The target is the RCK C-terminal domain of the putative transport protein KPN78578_40470 from Klebsiella pneumoniae subsp. pneumoniae. Its binding site spans strands, adjoining loops and short helical segments, and mixes hydrophobic side chains with charged groups and exposed backbone. The binder is a helical minibinder of 93 residues. All structures and binding outcomes described here come from computation, not measurement.

Target sequence: RFEESSGNGHAHLHTINVRVENPNLNQMAIQDVPMLNNDNIVCSRLKRGELLMVPAPGTLIQAGDLLHLVGRPEDLHNAQLVIGQ

Starting binder sequence: DEEIRERIEFLRYEIDDIIYDLEELIEEYKDNEEAREKFREYEELLKQIKDRADDMLPNASDEEDVRWLRKYLIDLYLIAHEIDEVIEEVDSQ

The two are predicted to dock like this:
Amino acid sequence: RFEESSGNGHAHLHTINVRVENPNLNQMAIQDVPMLNNDNIVCSRLKRGELLMVPAPGTLIQAGDLLHLVGRPEDLHNAQLVIGQ
Amino acid sequence: DEEIRERIEFLRYEIDDIIYDLEELIEEYKDNEEAREKFREYEELLKQIKDRADDMLPNASDEEDVRWLRKYLIDLYLIAHEIDEVIEEVDSQ
Repeated sequence: RFEESSGNGHAHLHTINVRVENPNLNQMAIQDVPMLNNDNIVCSRLKRGELLMVPAPGTLIQAGDLLHLVGRPEDLHNAQLVIGQ
Repeated sequence: DEEIRERIEFLRYEIDDIIYDLEELIEEYKDNEEAREKFREYEELLKQIKDRADDMLPNASDEEDVRWLRKYLIDLYLIAHEIDEVIEEVDSQ
């Protein structure tokens, strides 16, 4: 049943978890970070300590957050380089 | 505009269907607390996505709303896939 709901169009997406280490991203809203608000990468979840959440456009990221990113491997690699600086 | 609102309503209905199935899974897997905890966590994530959809409905109209709707649909897909993976893992033991 859940397989039927998922559809085949998303089978090629990869996921990684990236810790926010770039100080320039601290306290920025996800909608204001072009790398996280575009057609190529989705930030599906955010973990802060034990708190796991689904971000809204206005959710502020903080240094130390663990971002669950979804996209193509090349795009995810580039995002990791910027976010994890 | 009406199209994006219809897609948001579809997202909400899909979430409700999956939540209903998760509540049944939680009861079915009463002998596996680790699996039940994962199902409860997925239910919480789905409720959050539903809240995001509710926030969009009053004013959903532009490309940014379409982009965020797509993001929520992708996360819905991932959650459904992850639930299937949990079931397969537990059933293989």

In the starting model, binder helix 1 lies against target Arg1 and Phe2, and helix 2 runs along target residues Leu52 to Ala56. Helix 3 covers a broader area, from the target loop around Asn37, across Val42, Ser44 and Arg45, to the N-terminal segment. Each variant is made from the best design so far, called the incumbent, and compared with it. Substitutions always refer to the binder.

D21I leaves predicted binding essentially unchanged. In helix 1, Asp21 lies against target Arg1 and Phe2 and forms a salt bridge with the arginine, whereas isoleucine keeps only the Phe2 contact. The charge pair therefore appears to contribute little, perhaps because it sits at the flexible end of the target chain. The starting design remains the incumbent.

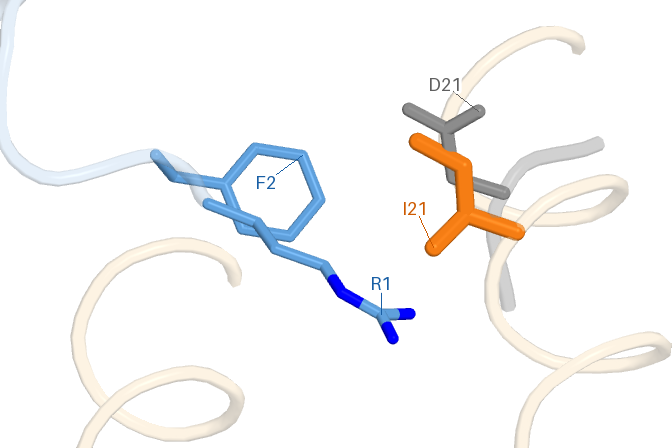
D21I beside target Arg1 and Phe2, with the old side chain in gray, the new one in orange and target residues in blue. The close-ups each come from a single predicted structure, whose polar contacts are dashed; the discussion ignores those that don't recur across predictions.

D21I/L45K/I49L is predicted to be very harmful, and the variant cannot be placed reliably on the target. In the incumbent, Leu45 of helix 2 rests on target Arg45, Leu52 and Val54, and Ile49 also meets Val54. Since D21I is tolerated alone, suspicion falls on the helix 2 substitutions. Lysine would bring a positive charge to a greasy patch beside an arginine, although its effect cannot be separated from the change of shape at position 49.

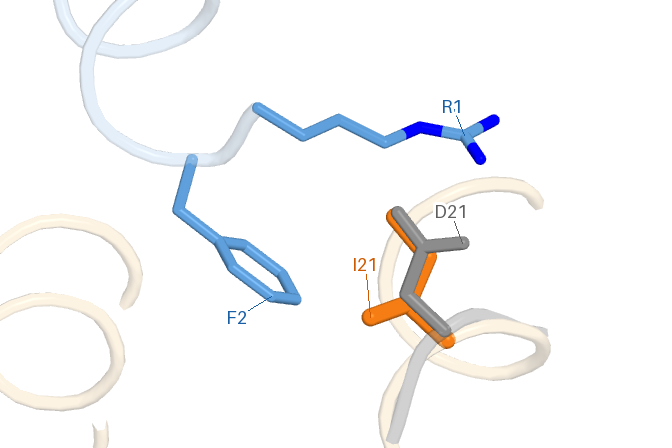
D21I near target Arg1 and Phe2, with the variant superimposed on the earlier design's pose.

Predicted binding is also greatly reduced by L45F/Q48V/W68Y, which yields no dependable binding geometry. Gln48 of the incumbent hydrogen-bonds to the backbone of target Leu52 and Val54, something a valine side chain cannot do. Trp68, in helix 3, lies against target Ile30, Ala56 and Pro57 and hydrogen-bonds to Asn37. Tyrosine offers a smaller ring there, while phenylalanine adds bulk at position 45. Any of these changes could be responsible.

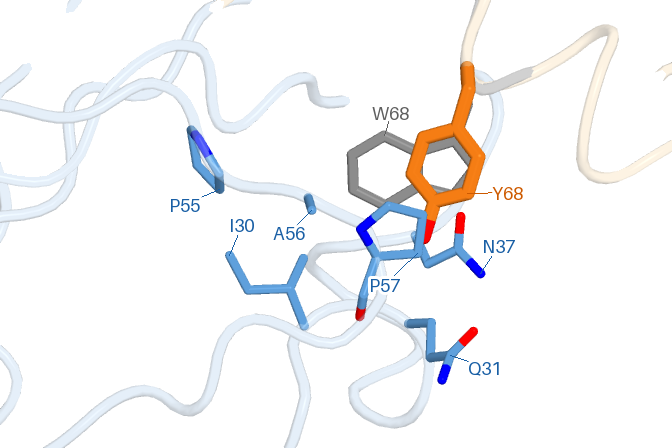
W68Y among target Ile30, Gln31, Asn37, Pro55, Ala56 and Pro57, with the variant overlaid on the earlier design's pose.

L25I is predicted to be helpful and becomes the incumbent. Leu25 of helix 1 touches target Phe2, but the isoleucine has no consistent contact with the target. Elsewhere, binder Tyr72 gains a hydrogen bond to the backbone of target Pro55, while binder Leu45, Arg67 and Tyr77 lose their contacts with target Val54, Asn37 and Ser6, respectively. The benefit may come from a small shift in how the binder sits, since the substituted residue's own contacts do not explain it.

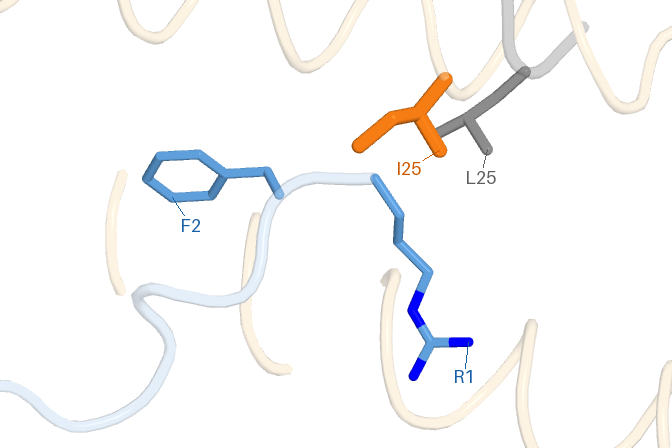
L25I near target Arg1 and Phe2, with the old binder superimposed on the new pose.

With D84N, predicted binding is about the same. Asp84, late in helix 3, only grazes target Phe2 in the incumbent, and asparagine makes no lasting contact. Binder Trp68 picks up a hydrogen bond to target Asn37, without evident benefit. The negative charge at position 84 seems unimportant, and the substitution is not kept.

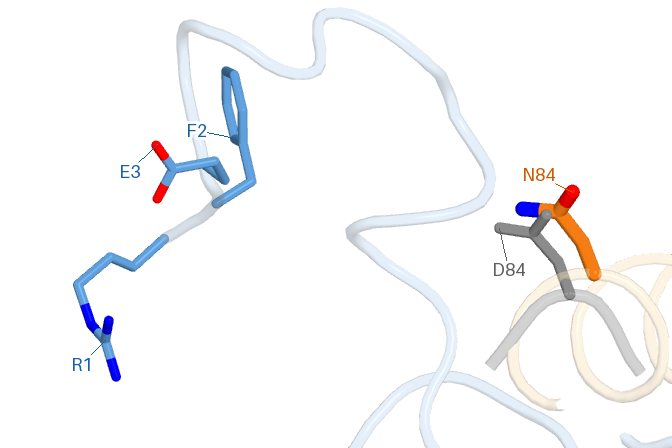
D84N beside target Arg1, Phe2 and Glu3.

R52Y/I87M/D91E is predicted to be harmless, but does not displace the incumbent. Tyrosine at helix 2 position 52 preserves the arginine's hydrogen bond to the backbone of target Val54 and its contacts with Val54 and Ala56, losing Pro55. Positions 87 and 91 have no persistent target contact before or after. Binder Leu45 gains contact with target Met53 and Val54, and Lys71 bonds to the target Cys43 backbone, but the bond from Tyr72 to Pro55 disappears. These gains and losses may roughly cancel.

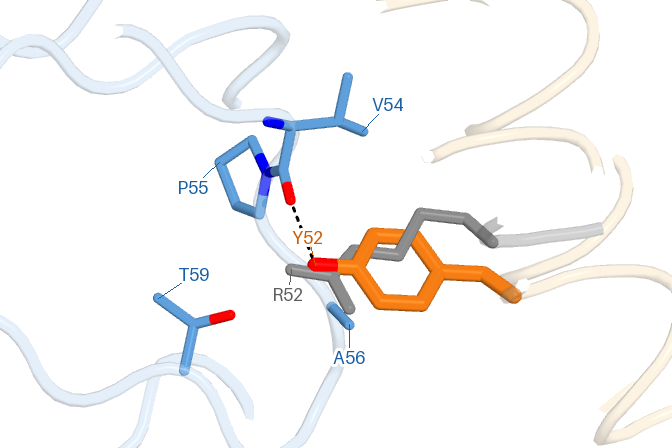
R52Y alongside target Val54, Pro55, Ala56 and Thr59.

I74A/Y77F/I79W sharply reduces predicted binding and leaves the binder without a credible placement. These helix 3 residues touch the target only lightly in the incumbent: Ile74 at Val42 and Val70, Tyr77 at Phe2 and Glu4, and Ile79 at Arg45. Such faint contacts do not account for so large an effect. A bulky tryptophan or a gap left by alanine might disturb the binder's own core or its fit to the target, but neither is tested alone.

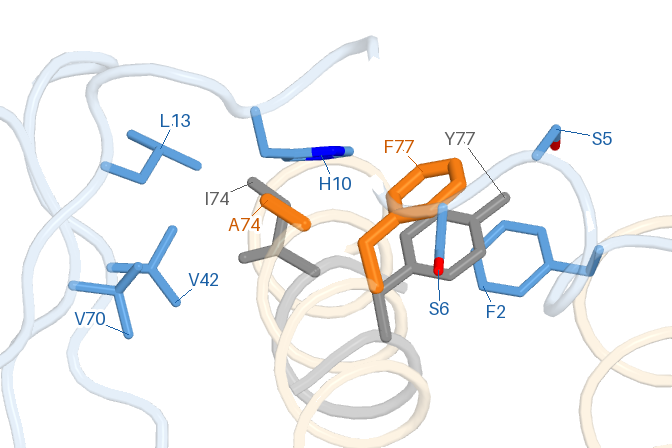
Y77F and I74A with target Phe2, Ser5, Ser6, His10, Leu13, Val42 and Val70.

For Y77A, predicted binding is virtually unchanged, and the incumbent stays. Tyrosine brushes target Phe2 and Glu4, alanine only Phe2, and the neighboring binder Leu78 loses contact with target Val70. Because the whole ring can be removed at little cost, the preceding loss more likely arises at position 74 or 79 than from deleting the tyrosine hydroxyl.

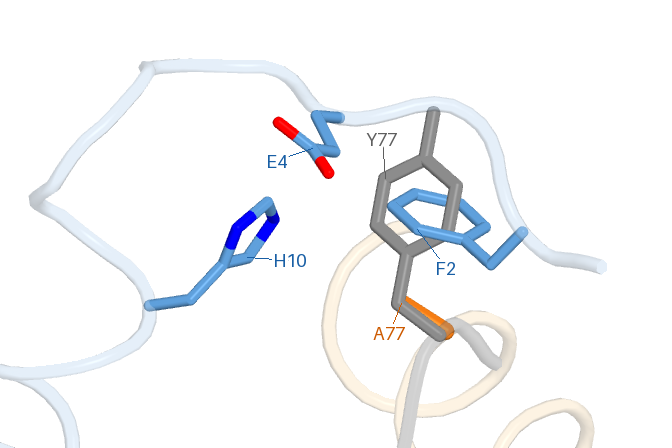
Y77A near target Phe2, Glu4 and His10.

R67Y/K71R/H81L, also in helix 3, is predicted to be harmful. Arg67 lies on target Asn38 and pairs with Asp39, whereas tyrosine covers Asn37 and Asn38 and bonds to the Asn38 backbone. Arginine at position 71 keeps the lysine's Val42 contact and adds hydrogen bonds to the backbone of target Leu36 and Cys43. Leu81 settles on target His10, where the histidine only skims Ser5. Binder Glu64 loses its hydrogen bond to target Asn37. The added contacts thus bring no net benefit, and this variant alone cannot show which substitution is at fault.

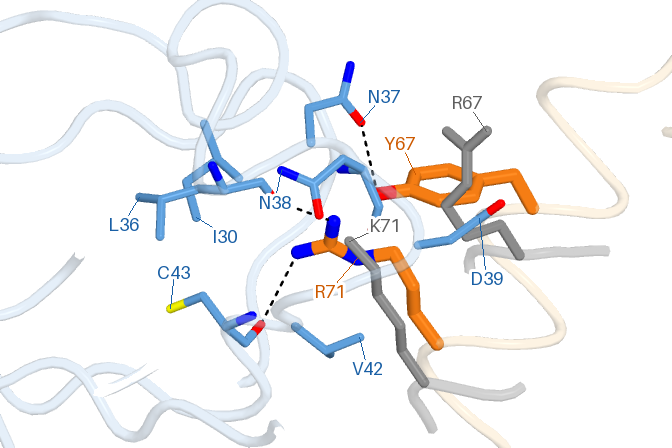
K71R and R67Y with target Ile30, Leu36, Asn37, Asn38, Asp39, Val42 and Cys43.

Predicted binding is reduced by E82K. Glu82 of helix 3 forms a salt bridge with target Arg45, and the lysine finds no stable partner. Reversing the charge removes an attraction and probably introduces repulsion, which suggests that this part of the target prefers an acidic side chain. Glu82 is retained.

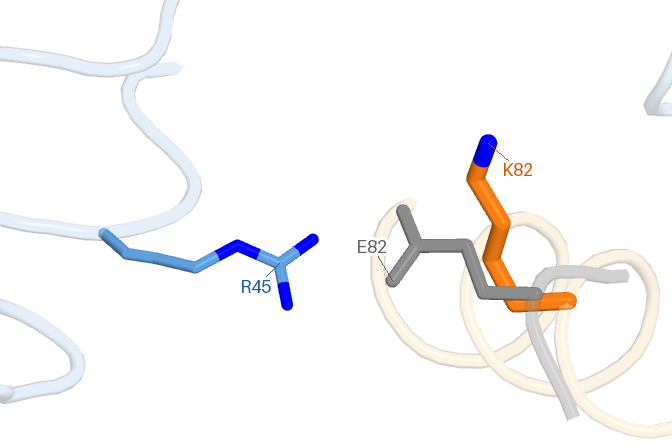
E82K next to target Arg45.

R67Y on its own is predicted to be harmful. Tyrosine again exchanges the salt bridge to target Asp39 for contact with Asn37 and a bond to the Asn38 backbone, and binder Glu64 again loses its bond to Asn37. This substitution could therefore account for the decline of R67Y/K71R/H81L. A rigid aromatic ring may fit this polar loop poorly.

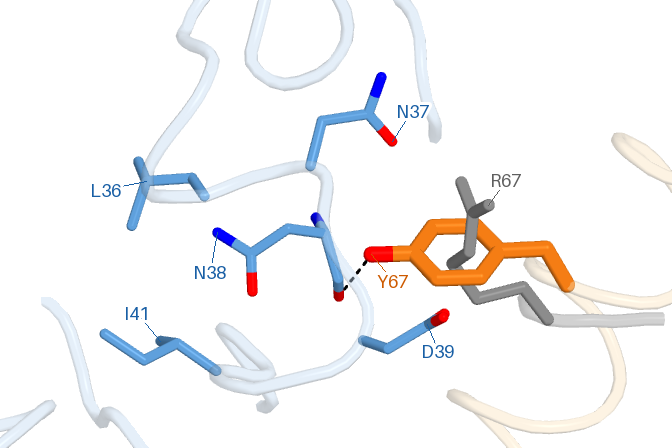
R67Y against target Leu36, Asn37, Asn38, Asp39 and Ile41.

D84Y has little effect on predicted binding and is not adopted. The aspartate's marginal contact with target Phe2 goes, and the larger tyrosine establishes nothing steady in its place. Together with D84N, this suggests that position 84 lies outside the working interface of the incumbent.

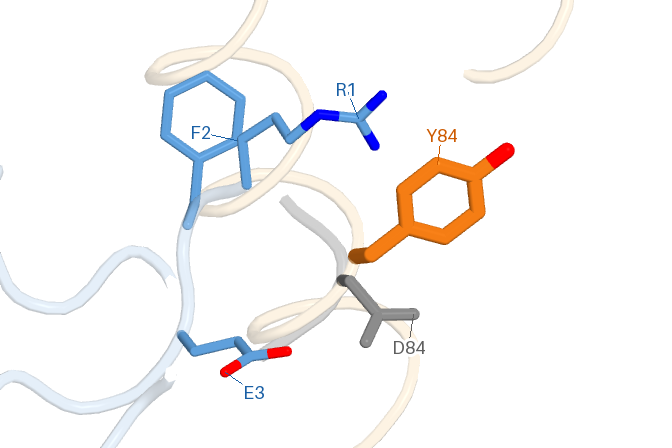
D84Y near target Arg1, Phe2 and Glu3.

Y72Q is predicted to be severely harmful. Tyr72 of helix 3 rests on target Val54 and hydrogen-bonds to the Pro55 backbone, while glutamine scarcely reaches either. Binder Trp68 also loses contact with target Ala56, and Glu64 its bond to Asn37. New interactions from binder Leu45 to Val54 and from Arg52 to the Pro55 backbone do not compensate. Since R52Y/I87M/D91E loses the Tyr72 hydrogen bond without penalty, the ring's nonpolar packing is probably the more important feature.

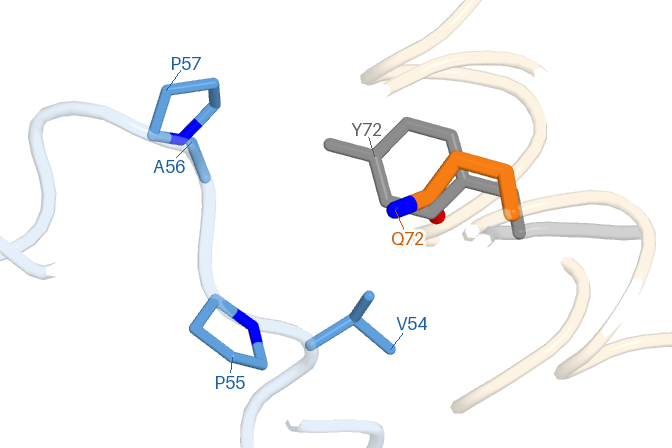
Y72Q beside target Val54, Pro55, Ala56 and Pro57.

R67N is predicted to be harmless, with no gain over the incumbent. The short asparagine gives up the Asn38 contact and the Asp39 salt bridge, staying only just within reach of target Asp39. The bond from binder Glu64 to target Asn37 is lost as well. Both polar interactions thus appear dispensable, so the R67Y penalty more plausibly reflects the tyrosine's size or shape than their loss.

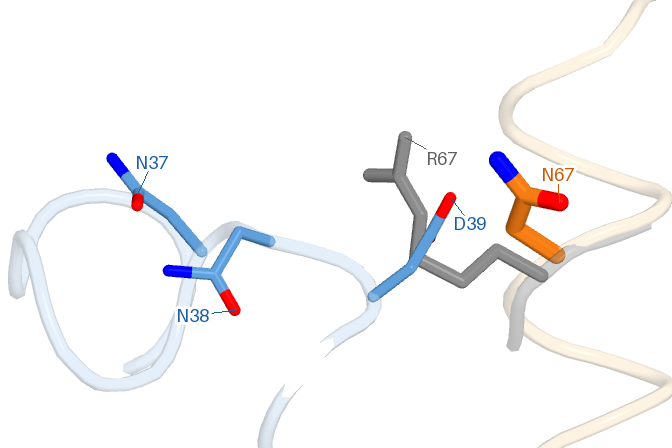
R67N with target Asn37, Asn38 and Asp39.

Predicted binding is improved by R67M/I74T/A80L, which becomes the incumbent. Methionine forgoes the salt bridge but lies along target Asn37, Asn38 and Asp39, perhaps because its flexible chain can follow the loop. Thr74 sits against target Val42, where isoleucine only grazes Val42 and Val70. Position 80 has no regular target contact as either residue, so any effect of leucine is likely internal to the binder. Binder Trp68 gains a bond to target Asn37 as Glu64 loses its own, and Leu78 leaves target Val70. No single substitution can be credited.

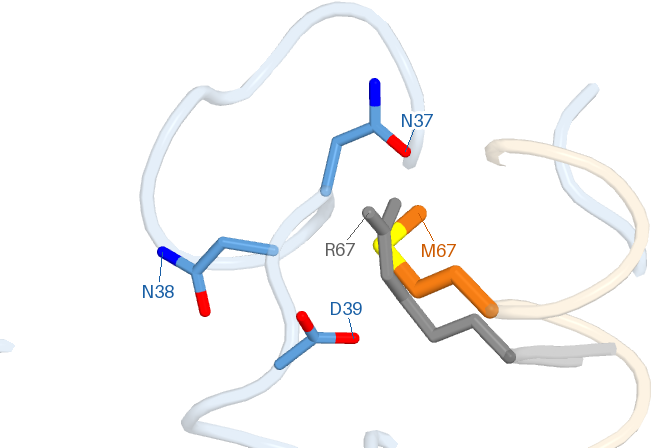
R67M along target Asn37, Asn38 and Asp39.

E41Q/E64L/L78F greatly reduces predicted binding. Gln41 of helix 2 keeps the glutamate's contact with target Leu52, and Phe78 keeps the leucine's with Thr15. Position 64 moves from glancing contacts with target Gln31 and Asn37 to lying against Asp39, a poor partner for leucine. Binder Arg52 no longer lies against target Val54 and Pro55, nor Thr74 against Val42. These scattered losses suggest a displaced binder, possibly wedged up by the larger phenylalanine, but the cause is not isolated.

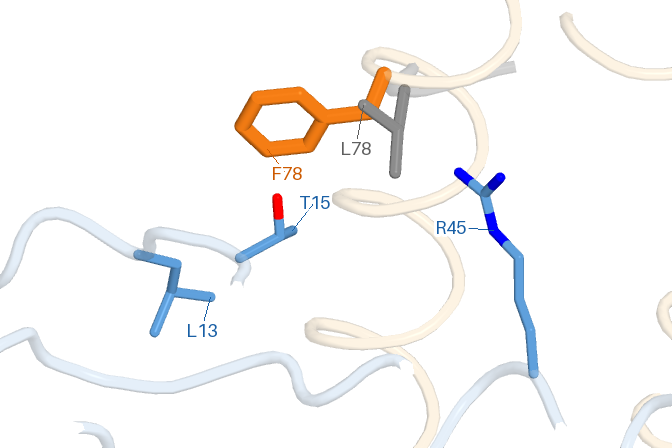
L78F near target Leu13, Thr15 and Arg45, with the old binder overlaid on the new pose.

E41V/K71E/E82L is likewise predicted to be very harmful, and no trustworthy complex emerges. In the incumbent, Glu41 touches target Leu52, Glu82 pairs with Arg45, and Lys71 lies on Val42 while donating hydrogen bonds to the backbone of Asn38 and Ile41. Glutamate cannot donate those bonds and would bring negative charge near target Asp39, while leucine cannot form the salt bridge. Both are plausible causes, though their shares and that of Val41 are unknown.

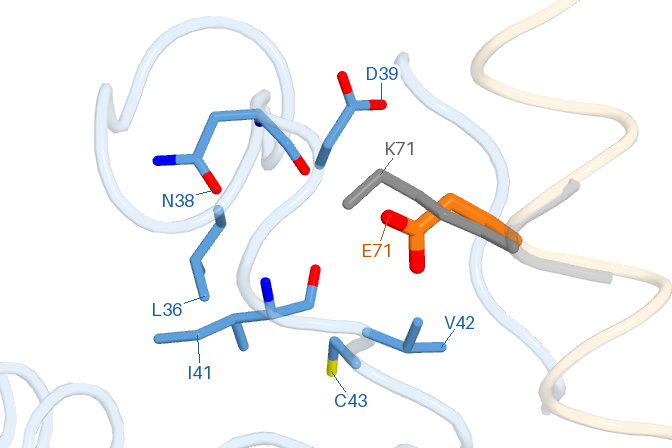
K71E among target Leu36, Asn38, Asp39, Ile41, Val42 and Cys43, with the variant superimposed on the earlier design's pose.

E64N leaves predicted binding roughly unchanged and is not carried forward. At the start of helix 3, glutamate lightly touches target Gln31 and Asn37, and asparagine only Asn37. Binder Asp75 gains packing against target Arg45. The charge at position 64 appears unnecessary, so its removal is unlikely to explain the decline of E41Q/E64L/L78F.

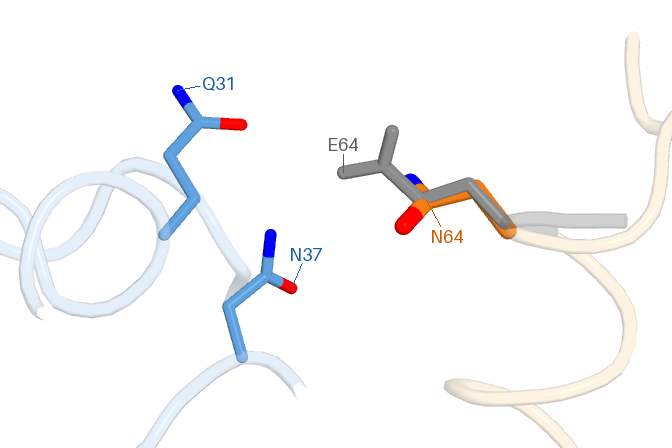
E64N beside target Gln31 and Asn37.

The best design overall is L25I/R67M/I74T/A80L. Its predicted binding is improved over the start, and its interface is modelled with confidence.

Final binder sequence: DEEIRERIEFLRYEIDDIIYDLEEIIEEYKDNEEAREKFREYEELLKQIKDRADDMLPNASDEEDVMWLRKYLTDLYLILHEIDEVIEEVDSQ

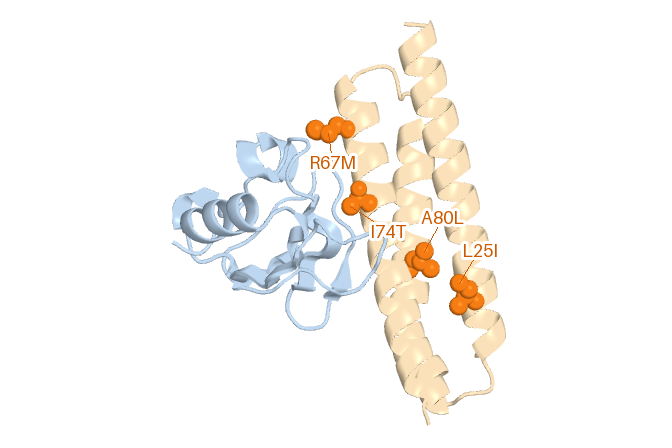
The whole final complex, with the target in pale blue, the binder in pale orange and side chains that differ from the start as orange spheres.

The predictions favor an interface carried by helices 2 and 3 and centered on the target stretch from Leu52 to Pro57. The clearest preference is for a large aromatic side chain, Tyr72, against target Val54. Around it, the best design retains hydrophobic Leu45, Ile49 and Trp68, and uses Gln48 and Arg52 to hydrogen-bond to the target backbone. Position 52 also accepts tyrosine, while the evidence for the others comes only from combined substitutions.

Target Arg45 favors acidic partners, supplied by binder Glu82 and by Asp75, which is never varied. The target loop around Asn38 is served by a hydrogen-bond donor, Lys71, and by a flexible or small side chain at position 67, with methionine in the best design. Thr74 and Leu78 rest on target Val42 and Thr15. Binder positions 21, 64, 77 and 84 tolerate the single substitutions tried, and contacts with the target's extreme N-terminus appear expendable.

The predictions argue against glutamine at position 72, positive charge at 82 and tyrosine at 67. Less certainly, they discourage charge or extra bulk at 45, an acid at 71 and larger aromatic side chains at 78 or 79.